# Tuning a minibinder for EspC, variant by variant

The target is excreted virulence factor EspC (Type VII ESX diderm) from Micromonosporaceae.

Target sequence: MPGDNEEIRVVLSAFEAEARKWTDLADLMLALRNKSSALGLNPTAFFCGNPGTALALSGAYDGIFDLVNTLLTDAEAEFDQIAGALLIARDLYDGTDRTSASSFVKIYGE

Starting binder sequence: SRRRRRRFLRRLKQKLRGLIDVIDILMAILDAIDDVSDEEREEFARAFERMKDLAEEIIEVLDE

A model of the two together, with the target as the first chain:
Amino acid sequence: MPGDNEEIRVVLSAFEAEARKWTDLADLMLALRNKSSALGLNPTAFFCGNPGTALALSGAYDGIFDLVNTLLTDAEAEFDQIAGALLIARDLYDGTDRTSASSFVKIYGE
Amino acid sequence: SRRRRRRFLRRLKQKLRGLIDVIDILMAILDAIDDVSDEEREEFARAFERMKDLAEEIIEVLDE
């Protein structure tokens, strides 16, 4: 029936749109992590001045650098997992009685 | 779940805001100390400012 095909298309599209939002966010976290790789300190700059203070400042910076990279890596992975779960839900909807499967969209598509 | 996703995002943003506060403190210390060269001061200031800008960019992306 034409109305059923259109309703099915809307539901599948909703799963795909939501998964794409999370995939796009994961891609942005990866891009920001790659951008952060250029923010490492130049080690030769720190051996030209006062070594005690420079070591303390570089240690603080390196700790911040490592934390930011860890946070971005963890966020990328989490967002990819959310997108993956939404695509599994889409496949279940597509592979079952779509009337019964529409409750899955309500649960996961929020 | 929606509640789990929202809690993850809030925690991540809170960590980044805390990190920005630490960077601001370090930049203030950098401006106040006398025992680094002008070249070192400029290098550290550039590095901290760029990292702060990145952290702010991450927060803005997460707020979308």

All structures and binding outcomes here come from computation, not measurement.

## 1. What happens when the binder's F44 gains a hydroxyl?

L26M/E40D/F44Y/F48I is a large predicted loss. On the binder's second helix, F44 sits against the target's L41, F46, A54, L57 and S58, whereas Y44 keeps only F46. The smaller I48 also draws back from the target's Y61. A hydroxyl may fit poorly in the mostly nonpolar site around position 44, though no mutation is tested alone.

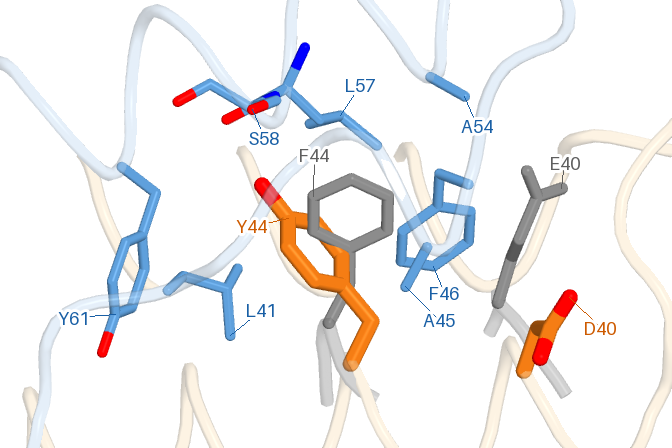
F44Y and E40D near the target's L41, F46, A54 and L57, with old side chains gray, new ones orange and target residues blue. Each close-up shows one of several predicted models, with close polar atoms joined by dashes; the description keeps to bonds found in a majority of the models.

## 2. What does a ring do at binder position 54?

R3S/V36L/L54F/V61A is predicted to be helpful and becomes the running best. F54, on the second helix, keeps leucine's contacts with the target's S36 and L39 and adds L32, V68 and L72. In the binder's loop, L36 extends beyond the target's T53 to A54 and L57. Both plausibly bury more nonpolar surface, while A61 gives up the target's M29.

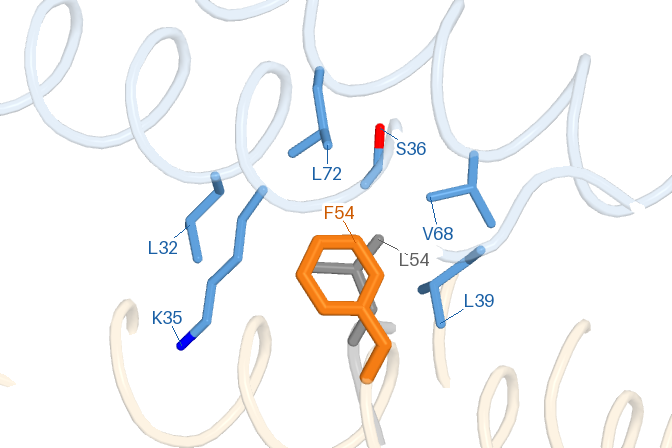
L54F beside the target's L32, S36, L39, V68 and L72.

## 3. Can tyrosine stand in for the binder's M51?

L12M/L26N/M51Y leaves predicted binding about level, so the running best stays. Y51 retains methionine's packing, adds the target's V68 and hydrogen-bonds to its S36. However, the binder's F54 loses V68, and N26 only grazes the target's A60, so gains and losses may cancel.

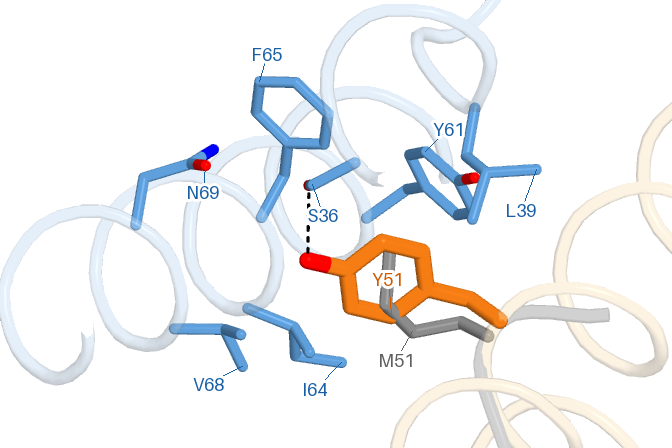
M51Y among the target's S36, L39, Y61, F65 and V68.

## 4. How do branched side chains fare at binder positions 51 and 54?

L19Y/L36I/M51I/F54V is much less likely to bind, by the model. V54 no longer reaches the target's L32, V68 or L72, I51 loses its L39, and I36 retains only its T53. Side chains that branch close to the backbone seem too short for these spots.

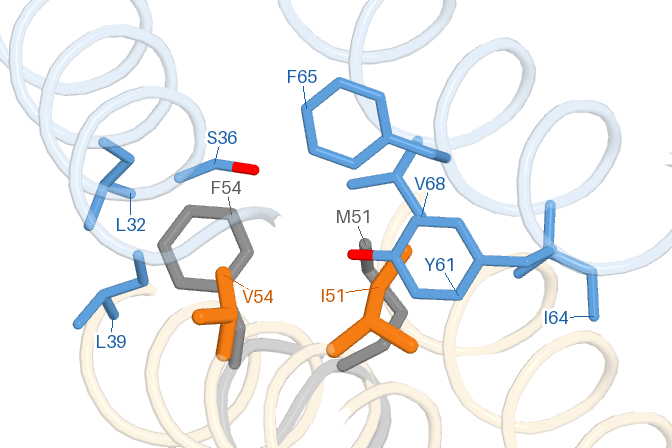
M51I and F54V facing the target's L32, L39, Y61 and V68.

## 5. What about tryptophan at binder position 23, with tyrosine at 44?

L9M/I23W/D35L/F44Y brings a large predicted loss. The model cannot place this binder reliably, so the new contacts are unknown. D35L removes the side chain that hydrogen-bonds to the target's T53, W23 adds bulk where isoleucine meets the target's I64, and F44 is replaced again. Any of these could contribute.

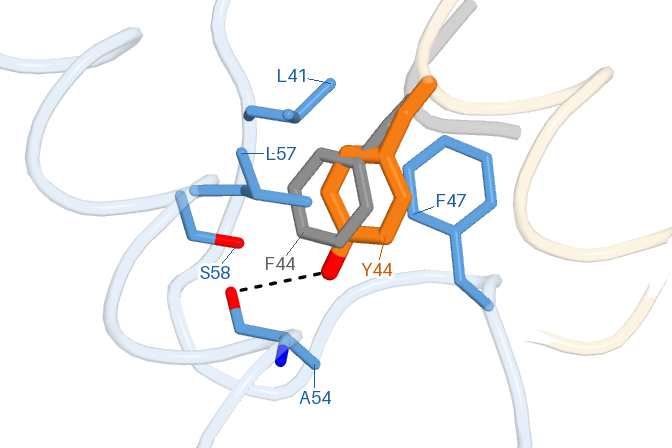
F44Y at the site of the target's L41, A54, L57 and S58.

## 6. Can the binder's F44 shrink while its I58 grows?

I33V/D35H/F44S/I58Y is predicted to be very harmful, and no trustworthy binding arrangement emerges. Serine is presumably too small to cover the target's A54, L57 and S58 as F44 does. Tyrosine may also crowd the target's L32 and L72, where I58 rests, but both explanations are guesses.

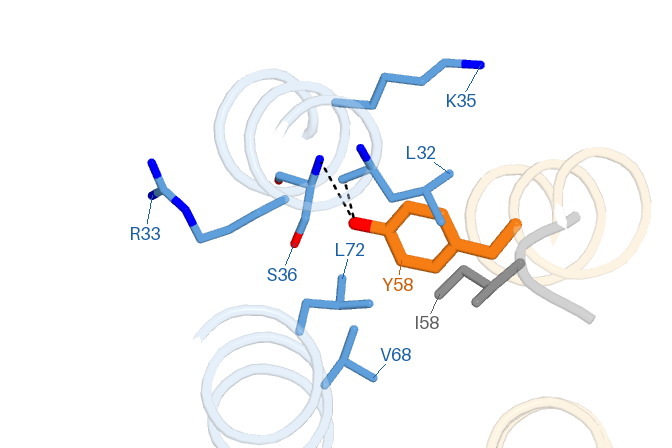
I58Y near the target's L32, V68 and L72.

## 7. What if tyrosine at binder position 51 comes with fewer arginines?

With R6Q/R50Q/M51Y, the predicted loss is large. Q50 still touches the target's L39, Y51 adds its V68, and position 6 has no stable contact before or after. Y51 lacks the hydrogen bond seen in variant 3, and two positive charges are gone, but the contacts offer no clear explanation.

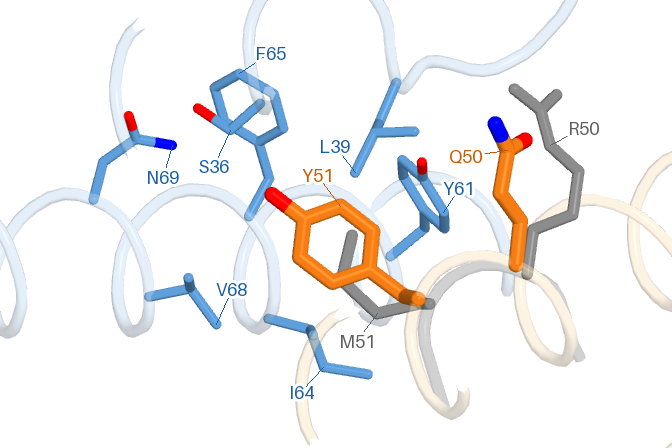
M51Y and R50Q by the target's S36, L39, Y61 and V68.

## 8. What does an aromatic residue do in the binder's loop?

L12A/I23V/L36F/F48Y makes binding far less likely, by the model. F36 adds the target's C48, and Y48 hydrogen-bonds to the target's backbone at L57 and Y61. On the first helix, though, A12 nearly loses the target's L71. That lost cover may matter, or the new hydrogen bonds may not repay the cost of burying a hydroxyl.

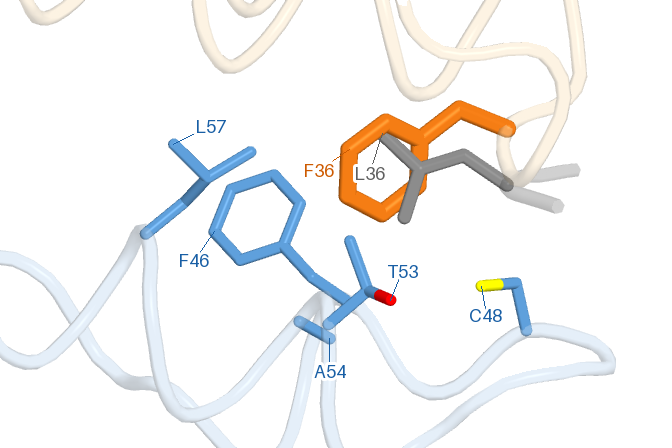
L36F next to the target's C48, T53, A54 and L57.

## 9. How does the binder's first helix take tyrosine and asparagine?

F8Y/L9I/L26N is a predicted gain and takes over as the running best. Y8 keeps the ring against the target's E78 and F79, a partly polar surface that may suit tyrosine. I9 holds the target's L25 but loses F79, and N26 makes only glancing contact. The binder's V22 picks up the target's I64, yet these shifts do little to explain the gain.

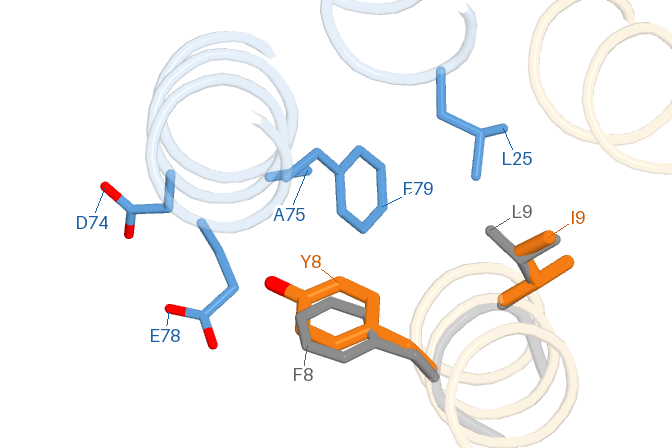
F8Y and L9I beside the target's L25, E78 and F79.

## 10. What comes of adding charges at binder positions 8 and 62?

Y8R/L36Q/F48W/L62E is predicted to be harmful. R8 forms a salt bridge with the target's E78, and W48 spreads onto its A60. E62, however, gives up leucine's packing on the target's M29. A carboxylate is probably a poor match for that nonpolar surface.

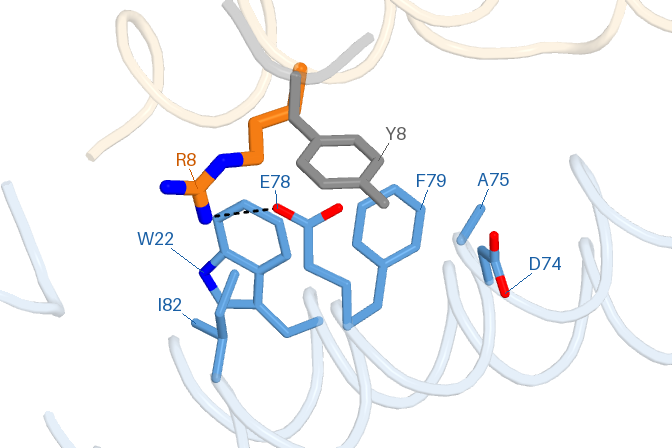
Y8R near the target's W22, E78 and F79.

## 11. How does arginine compare with methionine at binder position 51?

The model rates R5H/I33V/M51R as much less likely to bind. R51 hydrogen-bonds to the target's S36 and Y61 but loses L39, and it brings a charge close to the target's I64 and F65. Stripping water from that charge is probably costly. H5 also lacks arginine's salt bridge to the target's E18.

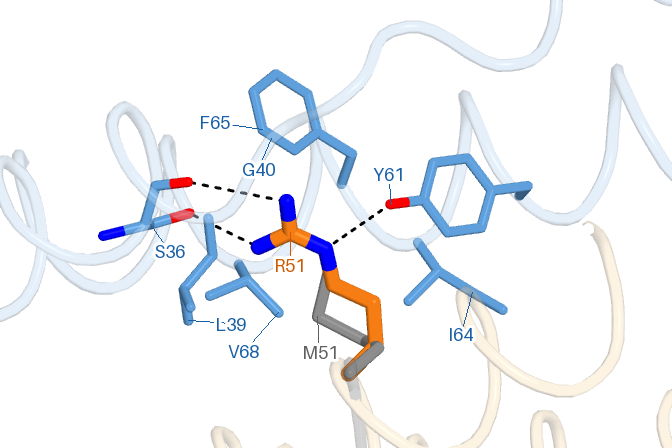
M51R among the target's S36, Y61, I64 and F65.

## 12. How do neighboring rings behave at binder positions 54 and 58?

L19F/F54Y/I58F gives a predicted loss. Y54 drops the target's L32, V68 and L72, while F58 keeps L32 and L72 and extends to S36. Farther along, the binder's A61 and L62 lose the target's L28 and M29. The two rings may compete for space and displace the helix end.

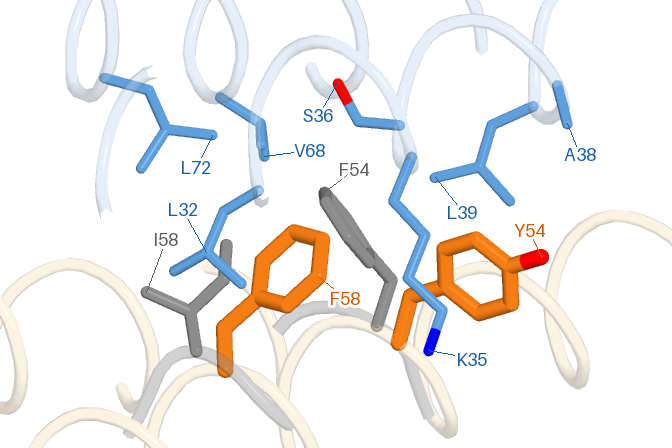
F54Y and I58F against the target's L32, S36, L39 and L72.

## 13. What if tyrosine at binder position 54 keeps isoleucine as its neighbor?

Y8K/L19V/L36M/F54Y is predicted to be harmless but no real advance, and is not carried forward. Y54 now keeps the target's L32 and V68 and hydrogen-bonds to the backbone of L32, though it loses K35 and L72. K8 pairs with the target's E78. These polar contacts may offset the lost packing.

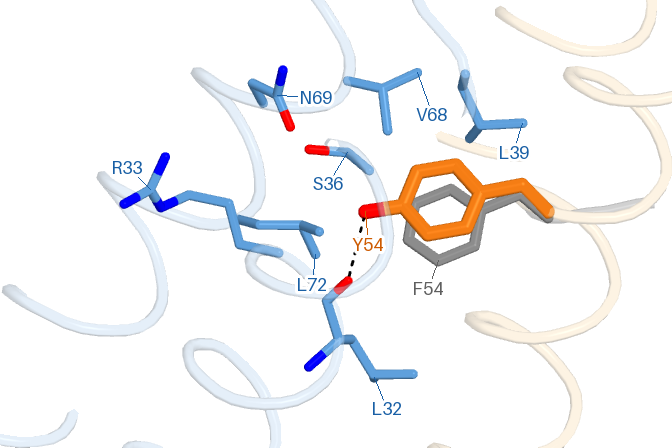
F54Y with the target's L32, S36, L39 and V68.

## 14. Can binder positions 54 and 57 trade polar and nonpolar roles?

A large predicted loss follows L12Q/I23V/F54Q/E57L. Q54 hydrogen-bonds to the target's S36 and the backbone of L32, but packs only against L39. L57 cannot keep glutamate's salt bridge to the target's K35, and Q12 scarcely meets its L71. Hydrogen bonds appear to be a poor substitute for this much nonpolar contact.

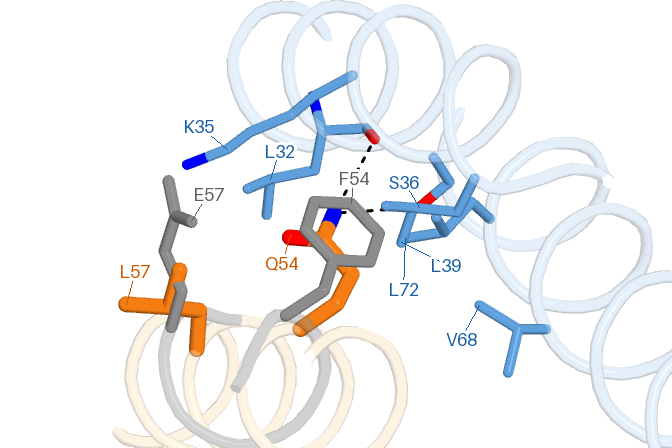
F54Q and E57L by the target's L32, K35, S36 and L39.

## 15. What do polar residues do at binder positions 33 and 48?

I33T/E43Q/F48Q/I58L is less likely to bind, by the model. L58 preserves the contacts with the target's L32 and L72, and Q43 stays on its F46. T33 pulls away from the target's T53, and Q48 loses its I64, so thinner nonpolar cover is a plausible cause.

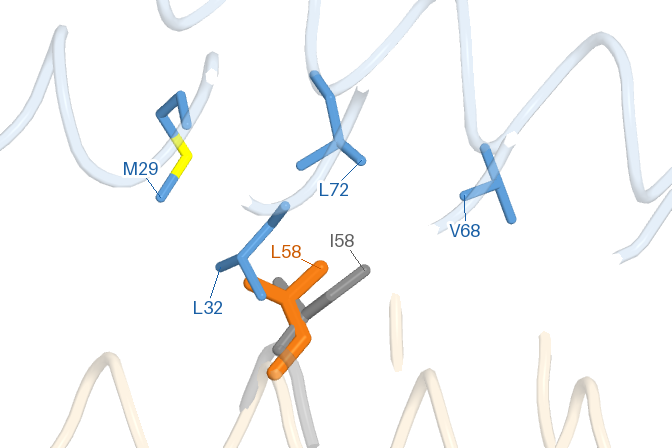
I58L beside the target's L32 and L72.

## 16. What does tyrosine do at the binder's N-terminus and at position 54?

S1Y/A47Q/F54Y is predicted to be strongly harmful. Y1 reaches the target's E110 and Q47 adds its L41, while Y54 sits much as it does in the neutral variant 13. The contacts leave the size of the loss unexplained, although glutamine may be awkward where the small A47 meets the target's Y61.

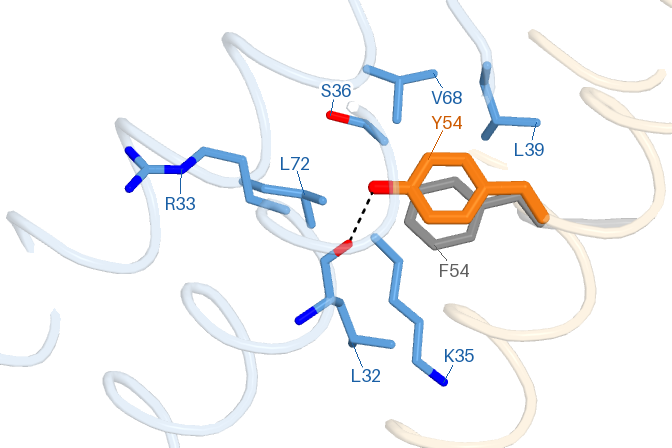
F54Y near the target's L32, S36, L39 and V68.

## 17. What happens with a nonpolar C-terminus and tyrosine at binder position 51?

R5G/M27L/M51Y/E64I yields a predicted gain and is the new running best. The binder's I64 packs against the target's W22 and L25, which R5 covered before it became glycine. Y51 hydrogen-bonds to the target's S36 and adds its I64 and V68, while L27 stays off the interface. Since M51Y also appears in neutral and losing variants, the gain may depend on the combination.

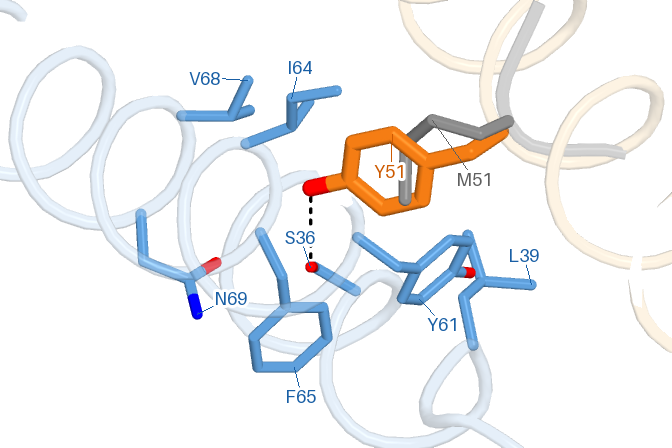
M51Y surrounded by the target's S36, L39, Y61, I64, F65 and V68.

## 18. What follows from shifting bulk between binder positions 16 and 19?

L16A/L19F/E39Q/E57I makes little predicted difference, and the running best is unchanged. F19 adds the target's V68 to L67, while A16 gives up contacts that were already faint. I57 forfeits the salt bridge to the target's K35, which may balance the extra packing.

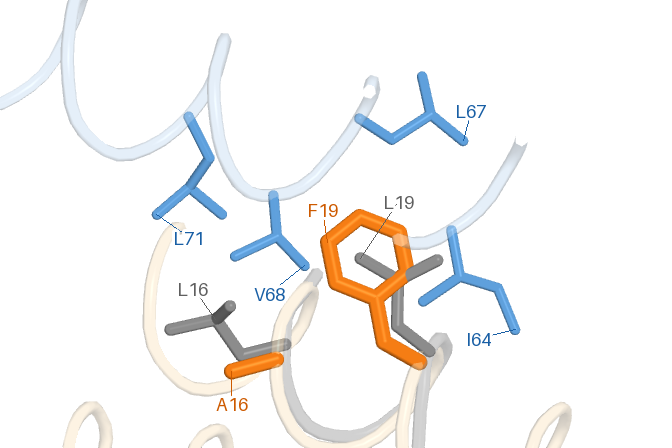
L19F and L16A near the target's L67, V68 and L71.

## What does EspC want from a binder?

The best design overall is variant 17, which also carries the mutations of variants 2 and 9. By the model, it is far more likely to bind than the starting design, and its interface is predicted with confidence.

Final binder sequence: SRSRGRRYIRRLKQKLRGLIDVIDINLAILDAIDDLSDEEREEFARAFERYKDFAEEIIEALDI

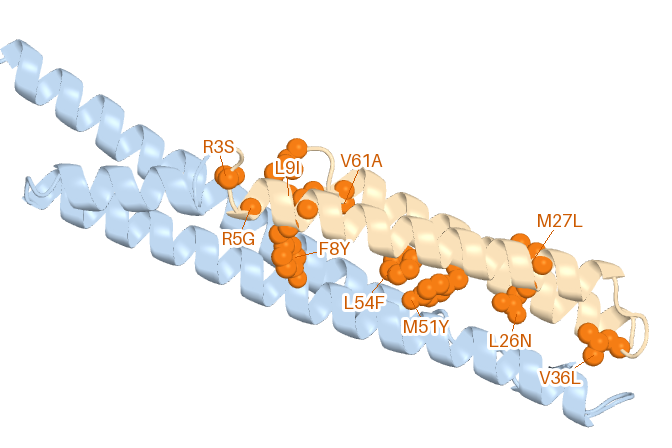
The final complex, with the target pale blue, the binder pale orange and side chains that differ from the start as orange spheres.

The predictions favor large, mostly nonpolar side chains along the binder's second helix. F44 covers the target's L41, F46, A54, L57 and S58, and F48 rests on its Y61. F54 spans the target's L32, L39 and L72, with I58 alongside. Position 51 suits methionine or, in some combinations, a tyrosine that reaches the target's S36.

Elsewhere, the favored binder places Y8 on the target's E78 and F79, L12 on its L71, and L62 on its M29 and F79. Isoleucines at binder positions 9 and 64 meet the target's W22. Polar contacts line the margins, where the binder's D35 bonds to the target's N50 and T53, R4 pairs with E78, and E57 pairs with K35.

The predictions disfavor replacing the binder's F44 or F48, putting valine or glutamine at 54, and adding charge at 51 or 62. Because mutations always arrive in groups, these are patterns rather than isolated effects. Overall, the model favors keeping the nonpolar surface covered over trading that cover for extra hydrogen bonds.